The target was the S1 motif domain-containing protein from Terrisporobacter.

Target sequence: MIIKYTEEDIVSMEIMNKIFCKGTIMTIGGDRIPLKLPGTYILELGYEGNKYEINDKEIFDSYEVGQFIKLKLVESLDQNRNIIKYDLLKLK

Starting nanobody, numbered sequentially along the chain: QVQLQESGGGLVQAGGSLRLSCAASGSGSSINGMGWYRQAPGKQREFVAISVEEQQYYAGSVKGRFTISRDNAKNTVYLQMNSLEPEDTAVYYCNVIWAQEQYWGQGTQVTVSA

The predicted pose of the binder on its target:
Amino acid sequence: MIIKYTEEDIVSMEIMNKIFCKGTIMTIGGDRIPLKLPGTYILELGYEGNKYEINDKEIFDSYEVGQFIKLKLVESLDQNRNIIKYDLLKLK
Amino acid sequence: QVQLQESGGGLVQAGGSLRLSCAASGSGSSINGMGWYRQAPGKQREFVAISVEEQQYYAGSVKGRFTISRDNAKNTVYLQMNSLEPEDTAVYYCNVIWAQEQYWGQGTQVTVSA
Repeated sequence: MIIKYTEEDIVSMEIMNKIFCKGTIMTIGGDRIPLKLPGTYILELGYEGNKYEINDKEIFDSYEVGQFIKLKLVESLDQNRNIIKYDLLKLK
Repeated sequence: QVQLQESGGGLVQAGGSLRLSCAASGSGSSINGMGWYRQAPGKQREFVAISVEEQQYYAGSVKGRFTISRDNAKNTVYLQMNSLEPEDTAVYYCNVIWAQEQYWGQGTQVTVSA
């Protein structure tokens, strides 16, 4: 994967879906160490025909499916401007 | 989704040190846990260390010799390996927990010569 461009902009994304997974305990290693995982608060977002995801409790609690949220979208693109990776940043 | 880039492996003499790095990129979501497993030839992959939020966990065999740390701004986890022994020879795999699912790097070889 070769990044040719990095672009950022403030965009308005639609909340397409909300997925909550409660916290759990995961046992790891031969010592059976109890690893406490926090809950996850996933929002599936739509923008210009692409899907994006963010895991954020404050946004999850504040927005409902069908609403729009403004976020900073940072994208890394290849030479044909295909999205290689992205990041979503809160504006506060 | 989550993409992992490992670095820092190599060949070192017993008693030496290495520092592994793993940078995560992708969906831009918060990552629950970042850590390391290892697999020696002919053995099962075994847990080494993991950082979840403000907690660090270590396998008994590496406590006191290995230190895990994170740079959350860069979504990067580090493993400082000191006092290395030939028994530490393995492929070391970055492990990320996102949305309670595990993701794995391709591995970096660490070889400790006597």

All structures and outcomes below are computed predictions, and none was tested experimentally.

## Round 1

The starting nanobody, the first template, received p.Ser27Ala, p.Val52Lys and p.Tyr57Met. The backbone of Ser27 (CDR1) had hydrogen-bonded to target Tyr86. In CDR2, Val52 had contacted target Leu35, and Tyr57 target Ile33 and Leu35. The variant showed greatly reduced predicted binding and was discarded. It could not be placed reliably on the target, possibly because a charge and the loss of a ring disrupted the hydrophobic CDR2 contact.

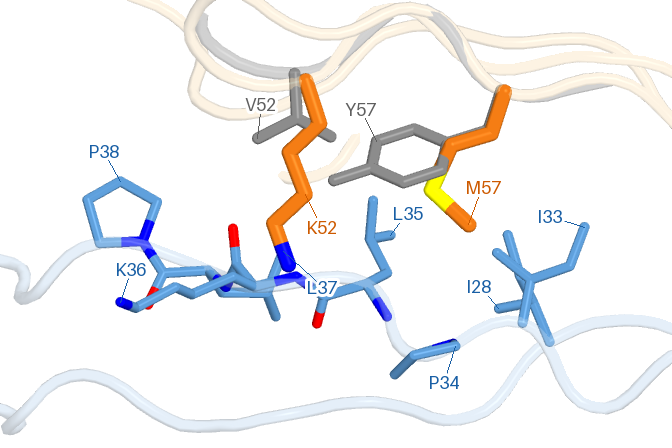
Substitutions p.Tyr57Met and p.Val52Lys are overlaid on the earlier pose near target Ile33 and Leu35, with old side chains gray, new ones orange and target residues blue. Only one of the repeated predictions is pictured each time, with dashes for its possible hydrogen bonds; the text follows the consensus of the predictions, so the two can differ.

## Round 2

CDR1 received p.Ser30Gly and p.Asn32Gln. Ser30 had grazed target Asn55, and Asn32 had rested against target Pro38. This binder was a stronger predicted hit and became the template. Gln32 hydrogen-bonded to the target's Pro38 backbone and contacted its Thr40, plausibly through its longer reach. Backbone hydrogen bonds also linked binder Gly26 and Ser29 to target Ile84 and Asn55, respectively.

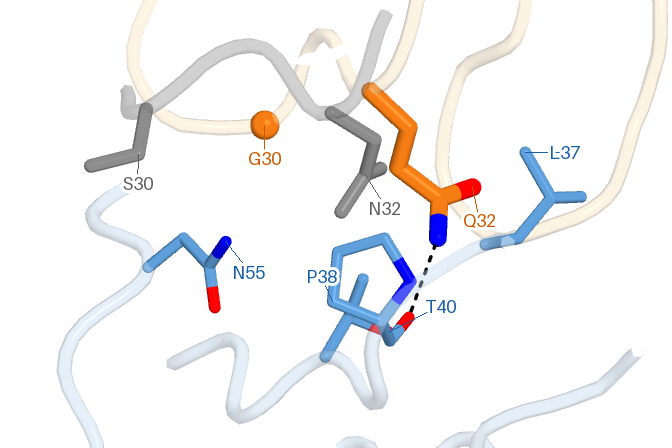
Substitutions p.Asn32Gln and p.Ser30Gly are shown with target Pro38, Thr40 and Asn55.

## Round 3

This round combined p.Ser27Gly, p.Tyr58Lys (CDR2) and p.Gln102Pro (CDR3). Ser27 had lain against target Tyr86, while Tyr58 and Gln102 had brushed target Ile33 and Met26, respectively. The set hindered modelled binding and was dropped. Pro102 made no stable contact, and both recently gained backbone bonds at binder Gly26 and Ser29 gave way to others, suggesting an unfavorable CDR1 rearrangement.

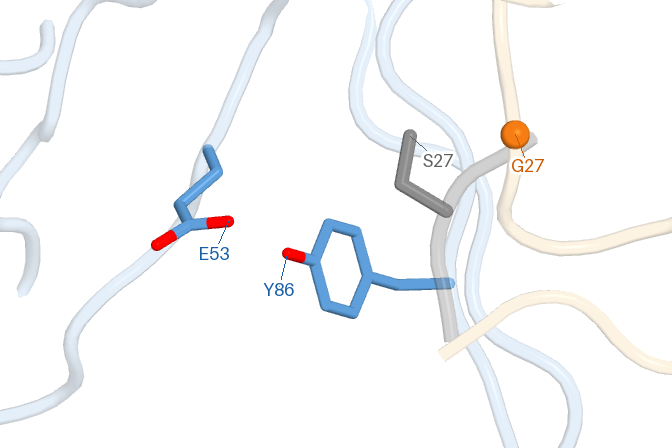
Substitution p.Ser27Gly is shown with target Glu53 and Tyr86.

## Round 4

Substitutions p.Gly26Asn and p.Ile50Val altered the CDR1 glycine bonded to target Ile84 and a CDR2 contact with target Leu35. Their predicted effect on binding was unfavorable, and the template stood. Val50 kept its contact, whereas Asn26 lost the bond and leaned on target Tyr86. Glycine may have allowed a loop shape less accessible to asparagine.

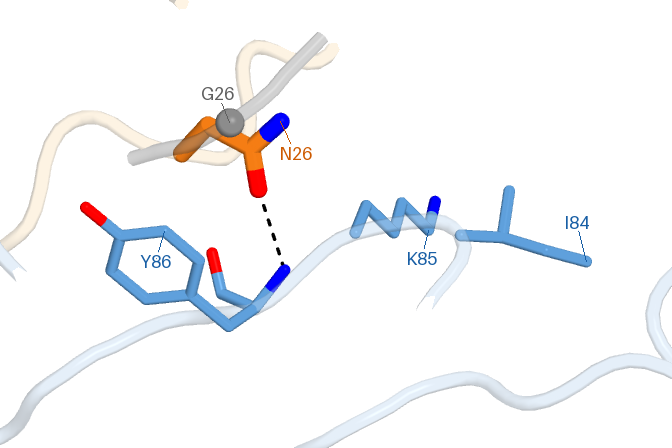
Substitution p.Gly26Asn is shown with target Ile84, Lys85 and Tyr86.

## Round 5

Next, p.Ile50Val was paired with p.Tyr58Phe, at positions touching target Leu35 and, marginally, Ile33. According to the model, the pair probably left recognition intact; it was not adopted. Val50 contacted target Ile28 and Leu35, and Phe58 stayed peripheral. This pointed to Asn26 as the previous round's liability, although the bond to target Ile84 was lost here too without net cost.

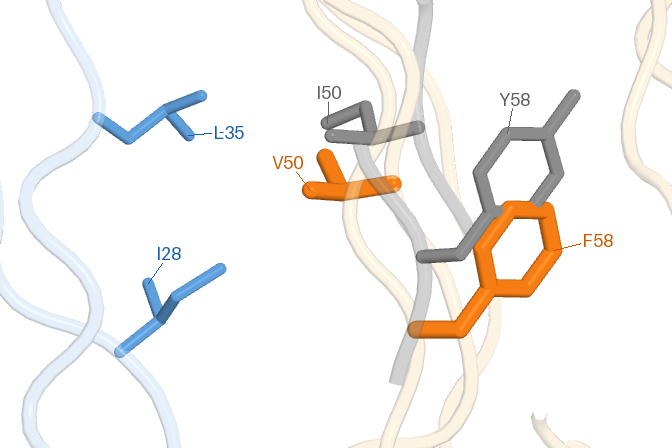
Substitutions p.Ile50Val and p.Tyr58Phe are shown with target Ile28 and Leu35.

## Round 6

The template received p.Gly30Ile and p.Tyr57Val. Gly30 had scarcely reached target Asn55, while Tyr57 had covered target Ile33 and Leu35. Predicted affinity held steady, and the template was retained. Ile30 met target Glu53, Ile54 and Asn55, but the smaller Val57 reached only target Ile33, so gains and losses may have cancelled.

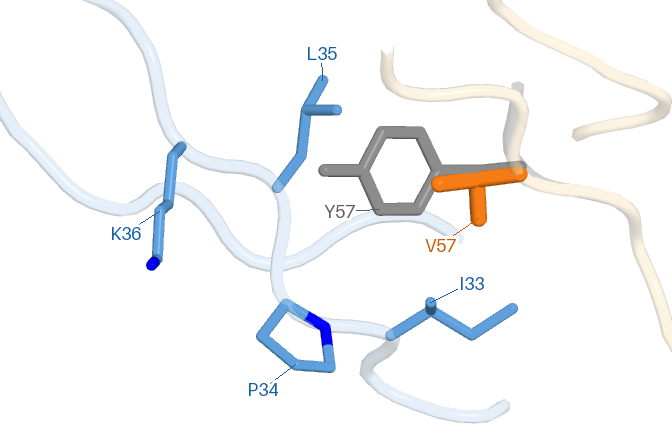
Substitution p.Tyr57Val is shown with target Ile33 and Leu35.

## Round 7

Here p.Ser29Ala accompanied two CDR3 substitutions, p.Ala99Leu and p.Gln100Asn. Ser29 had hydrogen-bonded to target Asn55, and Ala99 had skimmed target Cys21, Thr40 and Ile42. Gln100 had contacted target Cys21 and Leu37 and bonded to the target's Lys22 backbone. The variant showed greatly improved predicted binding and became the template.

Leu99 settled against target Cys21 and Thr40, Asn100 kept the backbone bond while adding target Thr24, and Ala29 met target Ile42 and Glu53. Leucine plausibly filled an underused nonpolar space, although no substitution was isolated.

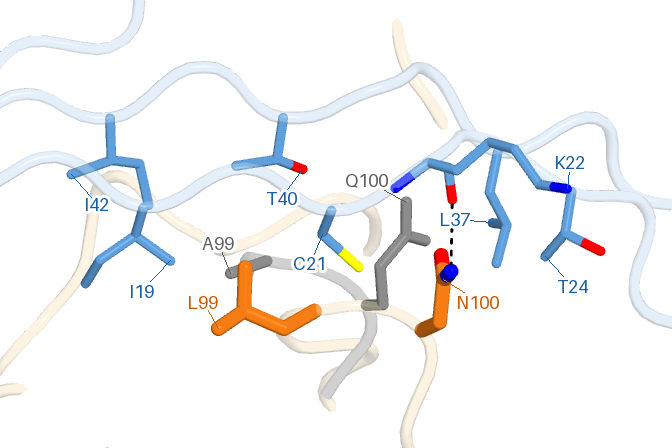
Substitutions p.Gln100Asn and p.Ala99Leu are shown with target Cys21, Lys22, Thr24 and Thr40.

## Round 8

Substitutions p.Ala29Gly and p.Leu99Phe replaced the alanine beside target Ile42 and Glu53 and the leucine on target Cys21 and Thr40. The binder was a weaker predicted hit and was set aside. Phe99 additionally reached target Ile19 and Ile42, but Gly29 made only backbone bonds, and binder Asn100 lost target Cys21. The ring may have crowded its neighbor, or glycine loosened CDR1.

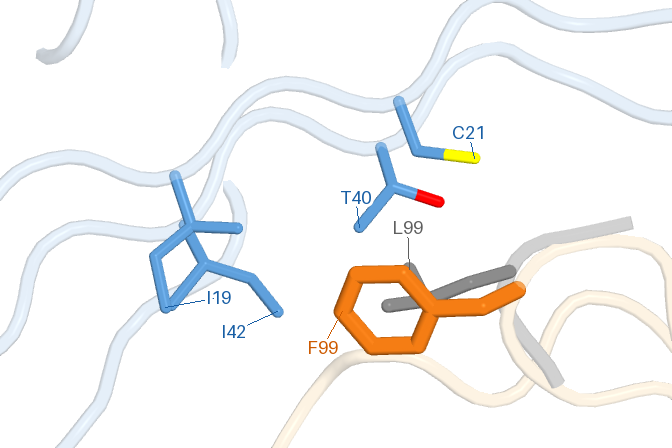
Substitution p.Leu99Phe is shown with target Ile19, Cys21, Thr40 and Ile42.

## Round 9

Substitutions p.Gly33Ala (CDR1) and p.Gln55Glu (CDR2) changed residues lacking persistent target contacts. Together they helped modelled binding and were carried forward. Ala33 only grazed target Leu37 and Glu55 remained unengaged, so their own contacts did not explain the gain. Elsewhere, binder Ala29, Gln32 and Trp98 picked up target Ile54, Thr40 and Ile42, respectively.

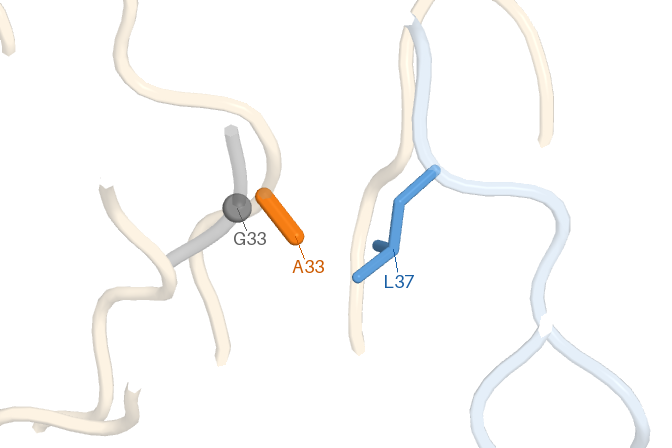
Substitution p.Gly33Ala is shown with target Leu37.

## Round 10

This round introduced p.Glu53Thr (CDR2) and p.Asn100Trp. The binder's Glu53 had touched target Pro38, while Asn100 had engaged target Cys21, Thr24 and the Lys22 backbone. In the model, the pair probably impaired recognition severely, and it was rejected. Thr53 preserved its contact. Trp100 lay against the same target residues but lost the backbone hydrogen bond, for which bulk was apparently a poor replacement.

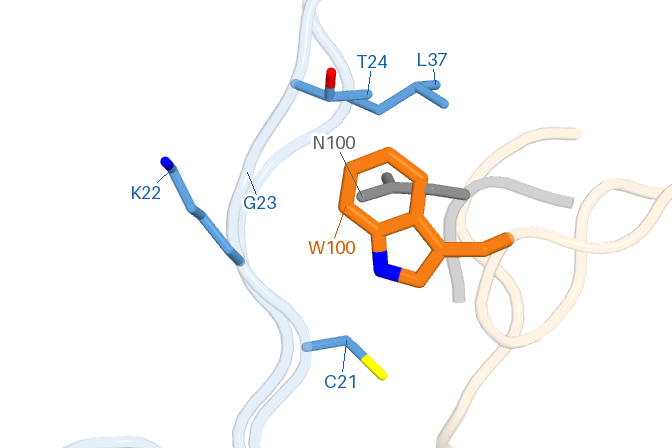
Substitution p.Asn100Trp is shown with target Cys21, Lys22 and Thr24.

## Round 11

The next substitutions were p.Gly30Tyr and p.Ile97Leu. Gly30 had lightly touched target Thr40, Ile42 and Asn55, and Ile97 (CDR3) had bridged target Met26 and Leu37. Predicted affinity went down, and neither was kept. Tyr30 spread over target Ile42 and Glu53 through Asn55, but Leu97 lost target Met26, and binder Gln32 lost its bond to target Pro38. These losses may have outweighed the added packing.

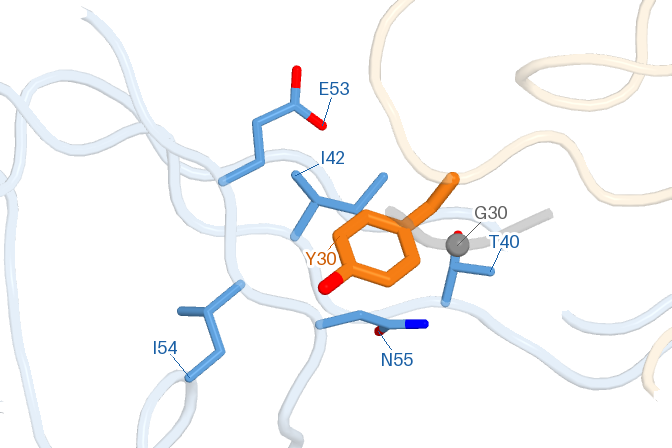
Substitution p.Gly30Tyr is shown with target Ile42, Glu53, Ile54 and Asn55.

## Round 12

Substitutions p.Ser27Tyr and p.Tyr58Lys changed residues in glancing contact with target Glu53 and Ile33, respectively. The variant showed reduced predicted binding and was dropped. Neither new side chain engaged firmly, and CDR3 lost contacts with target Ile19, Thr24 and Ile42, suggesting an indirect effect.

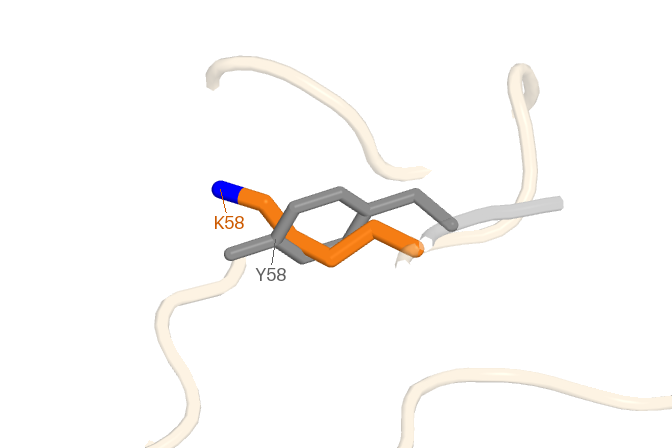
Substitution p.Tyr58Lys is shown, with no target residue near enough to draw.

## Round 13

This round combined p.Ser27His, p.Trp98Leu and p.Asn100Thr. Ser27 had brushed target Glu53, Trp98 had rested on target Ile42, and Asn100 had held target Cys21, Lys22 and Thr24. The binder was a far weaker predicted hit than the template, which remained. His27 met target Glu53, but Leu98 disengaged and Thr100 retained only target Cys21. Both CDR3 replacements were plausibly too short to preserve the earlier interactions.

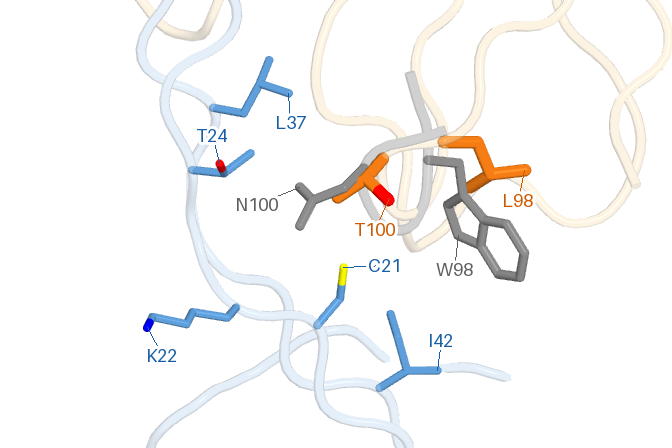
Substitutions p.Asn100Thr and p.Trp98Leu are shown with target Cys21, Lys22, Thr24 and Ile42.

## Round 14

Substitutions p.Gly28Val and p.Trp98Arg replaced a CDR1 glycine just touching target Glu53 and the tryptophan on target Ile42. They helped predicted binding and entered the template. Val28 remained marginal, whereas Arg98 formed a salt bridge with target Glu53, making charge pairing the likelier explanation.

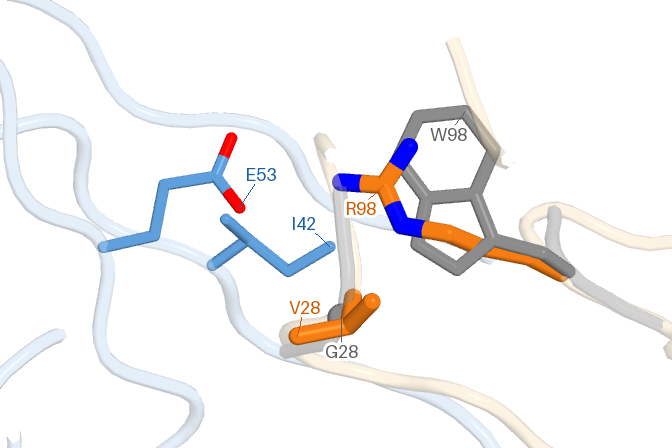
Substitutions p.Trp98Arg and p.Gly28Val are shown with target Ile42 and Glu53.

## Round 15

The template received p.Gly30Gln and p.Arg98Gln. Gly30 had skimmed target Thr40, Ile42 and Asn55, and Arg98 had paired with target Glu53. The computed effect on binding was strongly unfavorable, and both were discarded. Gln30 reached target Ile42, but neutral Gln98 had no lasting partner. This supported a role for the salt bridge, although Gln30 could have contributed to the decline.

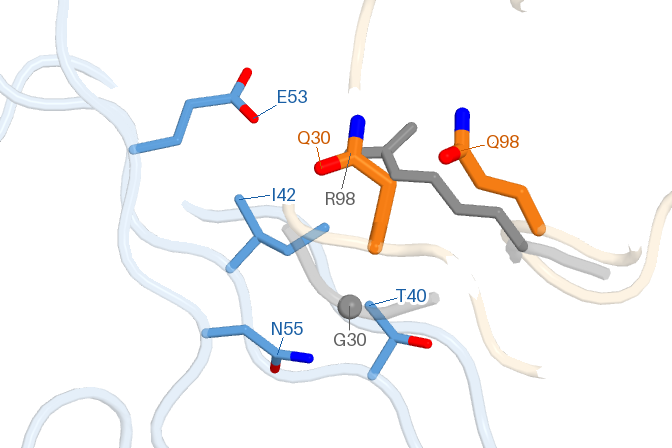
Substitutions p.Gly30Gln and p.Arg98Gln are shown with target Ile42 and Glu53.

## Round 16

CDR3 received p.Leu99Ile and p.Asn100Tyr. Leu99 had contacted target Ile19 and Cys21, and Asn100 target Cys21, Thr24 and the Lys22 backbone. Per the model, the pair probably impaired recognition, so the template stood. Tyr100 preserved those interactions, including the hydrogen bond, while Ile99 exchanged target Cys21 for Ile42. Altered branching or aromatic bulk may have worsened the fit.

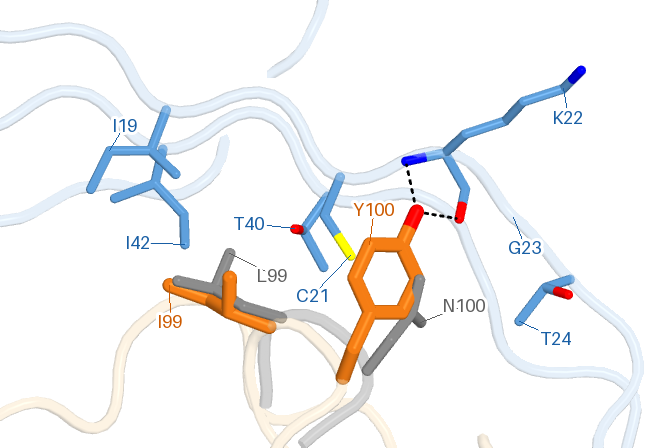
Substitutions p.Asn100Tyr and p.Leu99Ile are shown with target Ile19, Cys21, Lys22 and Ile42.

## Round 17

This round combined p.Val28Thr, p.Tyr57Phe and p.Glu101Arg. Val28 had grazed target Glu53, Tyr57 had covered target Ile33 and Leu35, and Glu101 (CDR3) had lacked a stable partner. Predicted affinity held steady, and the set was not adopted. The Thr28 backbone bonded to target Glu53, and Arg101 stayed free. Phe57 kept the ring's contacts, suggesting that the hydroxyl was dispensable.

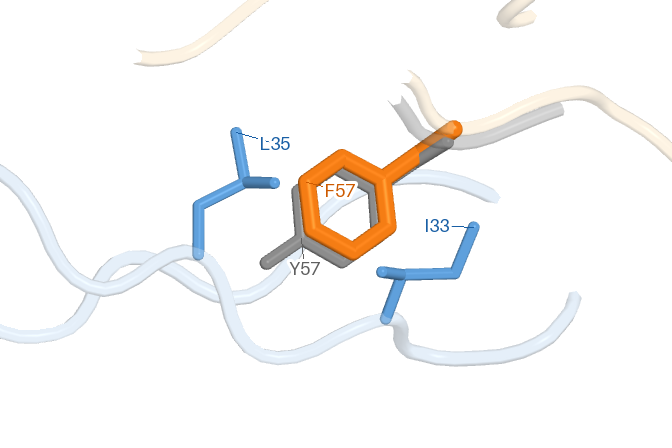
Substitution p.Tyr57Phe is shown with target Ile33 and Leu35.

## Final design

The round 14 template was the best design, with a confidently modelled interface and far better predicted binding than the start. It carried p.Gly28Val, p.Ser29Ala, p.Ser30Gly, p.Asn32Gln, p.Gly33Ala, p.Gln55Glu, p.Trp98Arg, p.Ala99Leu and p.Gln100Asn.

Final sequence: QVQLQESGGGLVQAGGSLRLSCAASGSVAGIQAMGWYRQAPGKQREFVAISVEEEQYYAGSVKGRFTISRDNAKNTVYLQMNSLEPEDTAVYYCNVIRLNEQYWGQGTQVTVSA

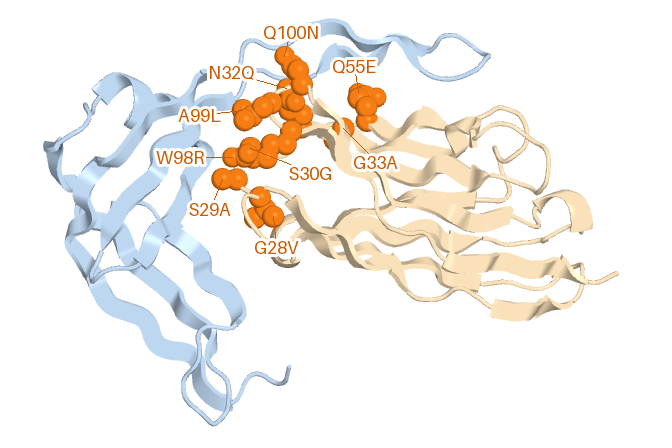
The final complex is shown with the target pale blue, the binder pale orange and side chains differing from the start as orange spheres.

## What the predictions favored

The predictions favored hydrophobic coverage of the target's strands, supported by well-placed polar groups. Binder Phe47 in the framework, with Ile50, Val52 and Tyr57, covered target Ile28, Ile33 and Leu35. Valine at 50 and phenylalanine at 57 appeared tolerated.

In CDR3, the preferred pattern was aliphatic Ile97 on target Met26 and Leu37, cationic Arg98 opposite target Glu53, Leu99 on target Ile19 and Cys21, and compact Asn100 bonding to the target's Lys22 backbone. In CDR1, it was small residues at 29 and 30, with Gln32 reaching the target's Pro38 backbone.

Disfavored binders carried lysine at 52 or 58, leucine or glutamine at 98, phenylalanine or isoleucine at 99, or threonine, tyrosine or tryptophan at 100. Additional contacts from bulky side chains did not reliably help. Because substitutions always came in groups, each single-position preference remained an inference.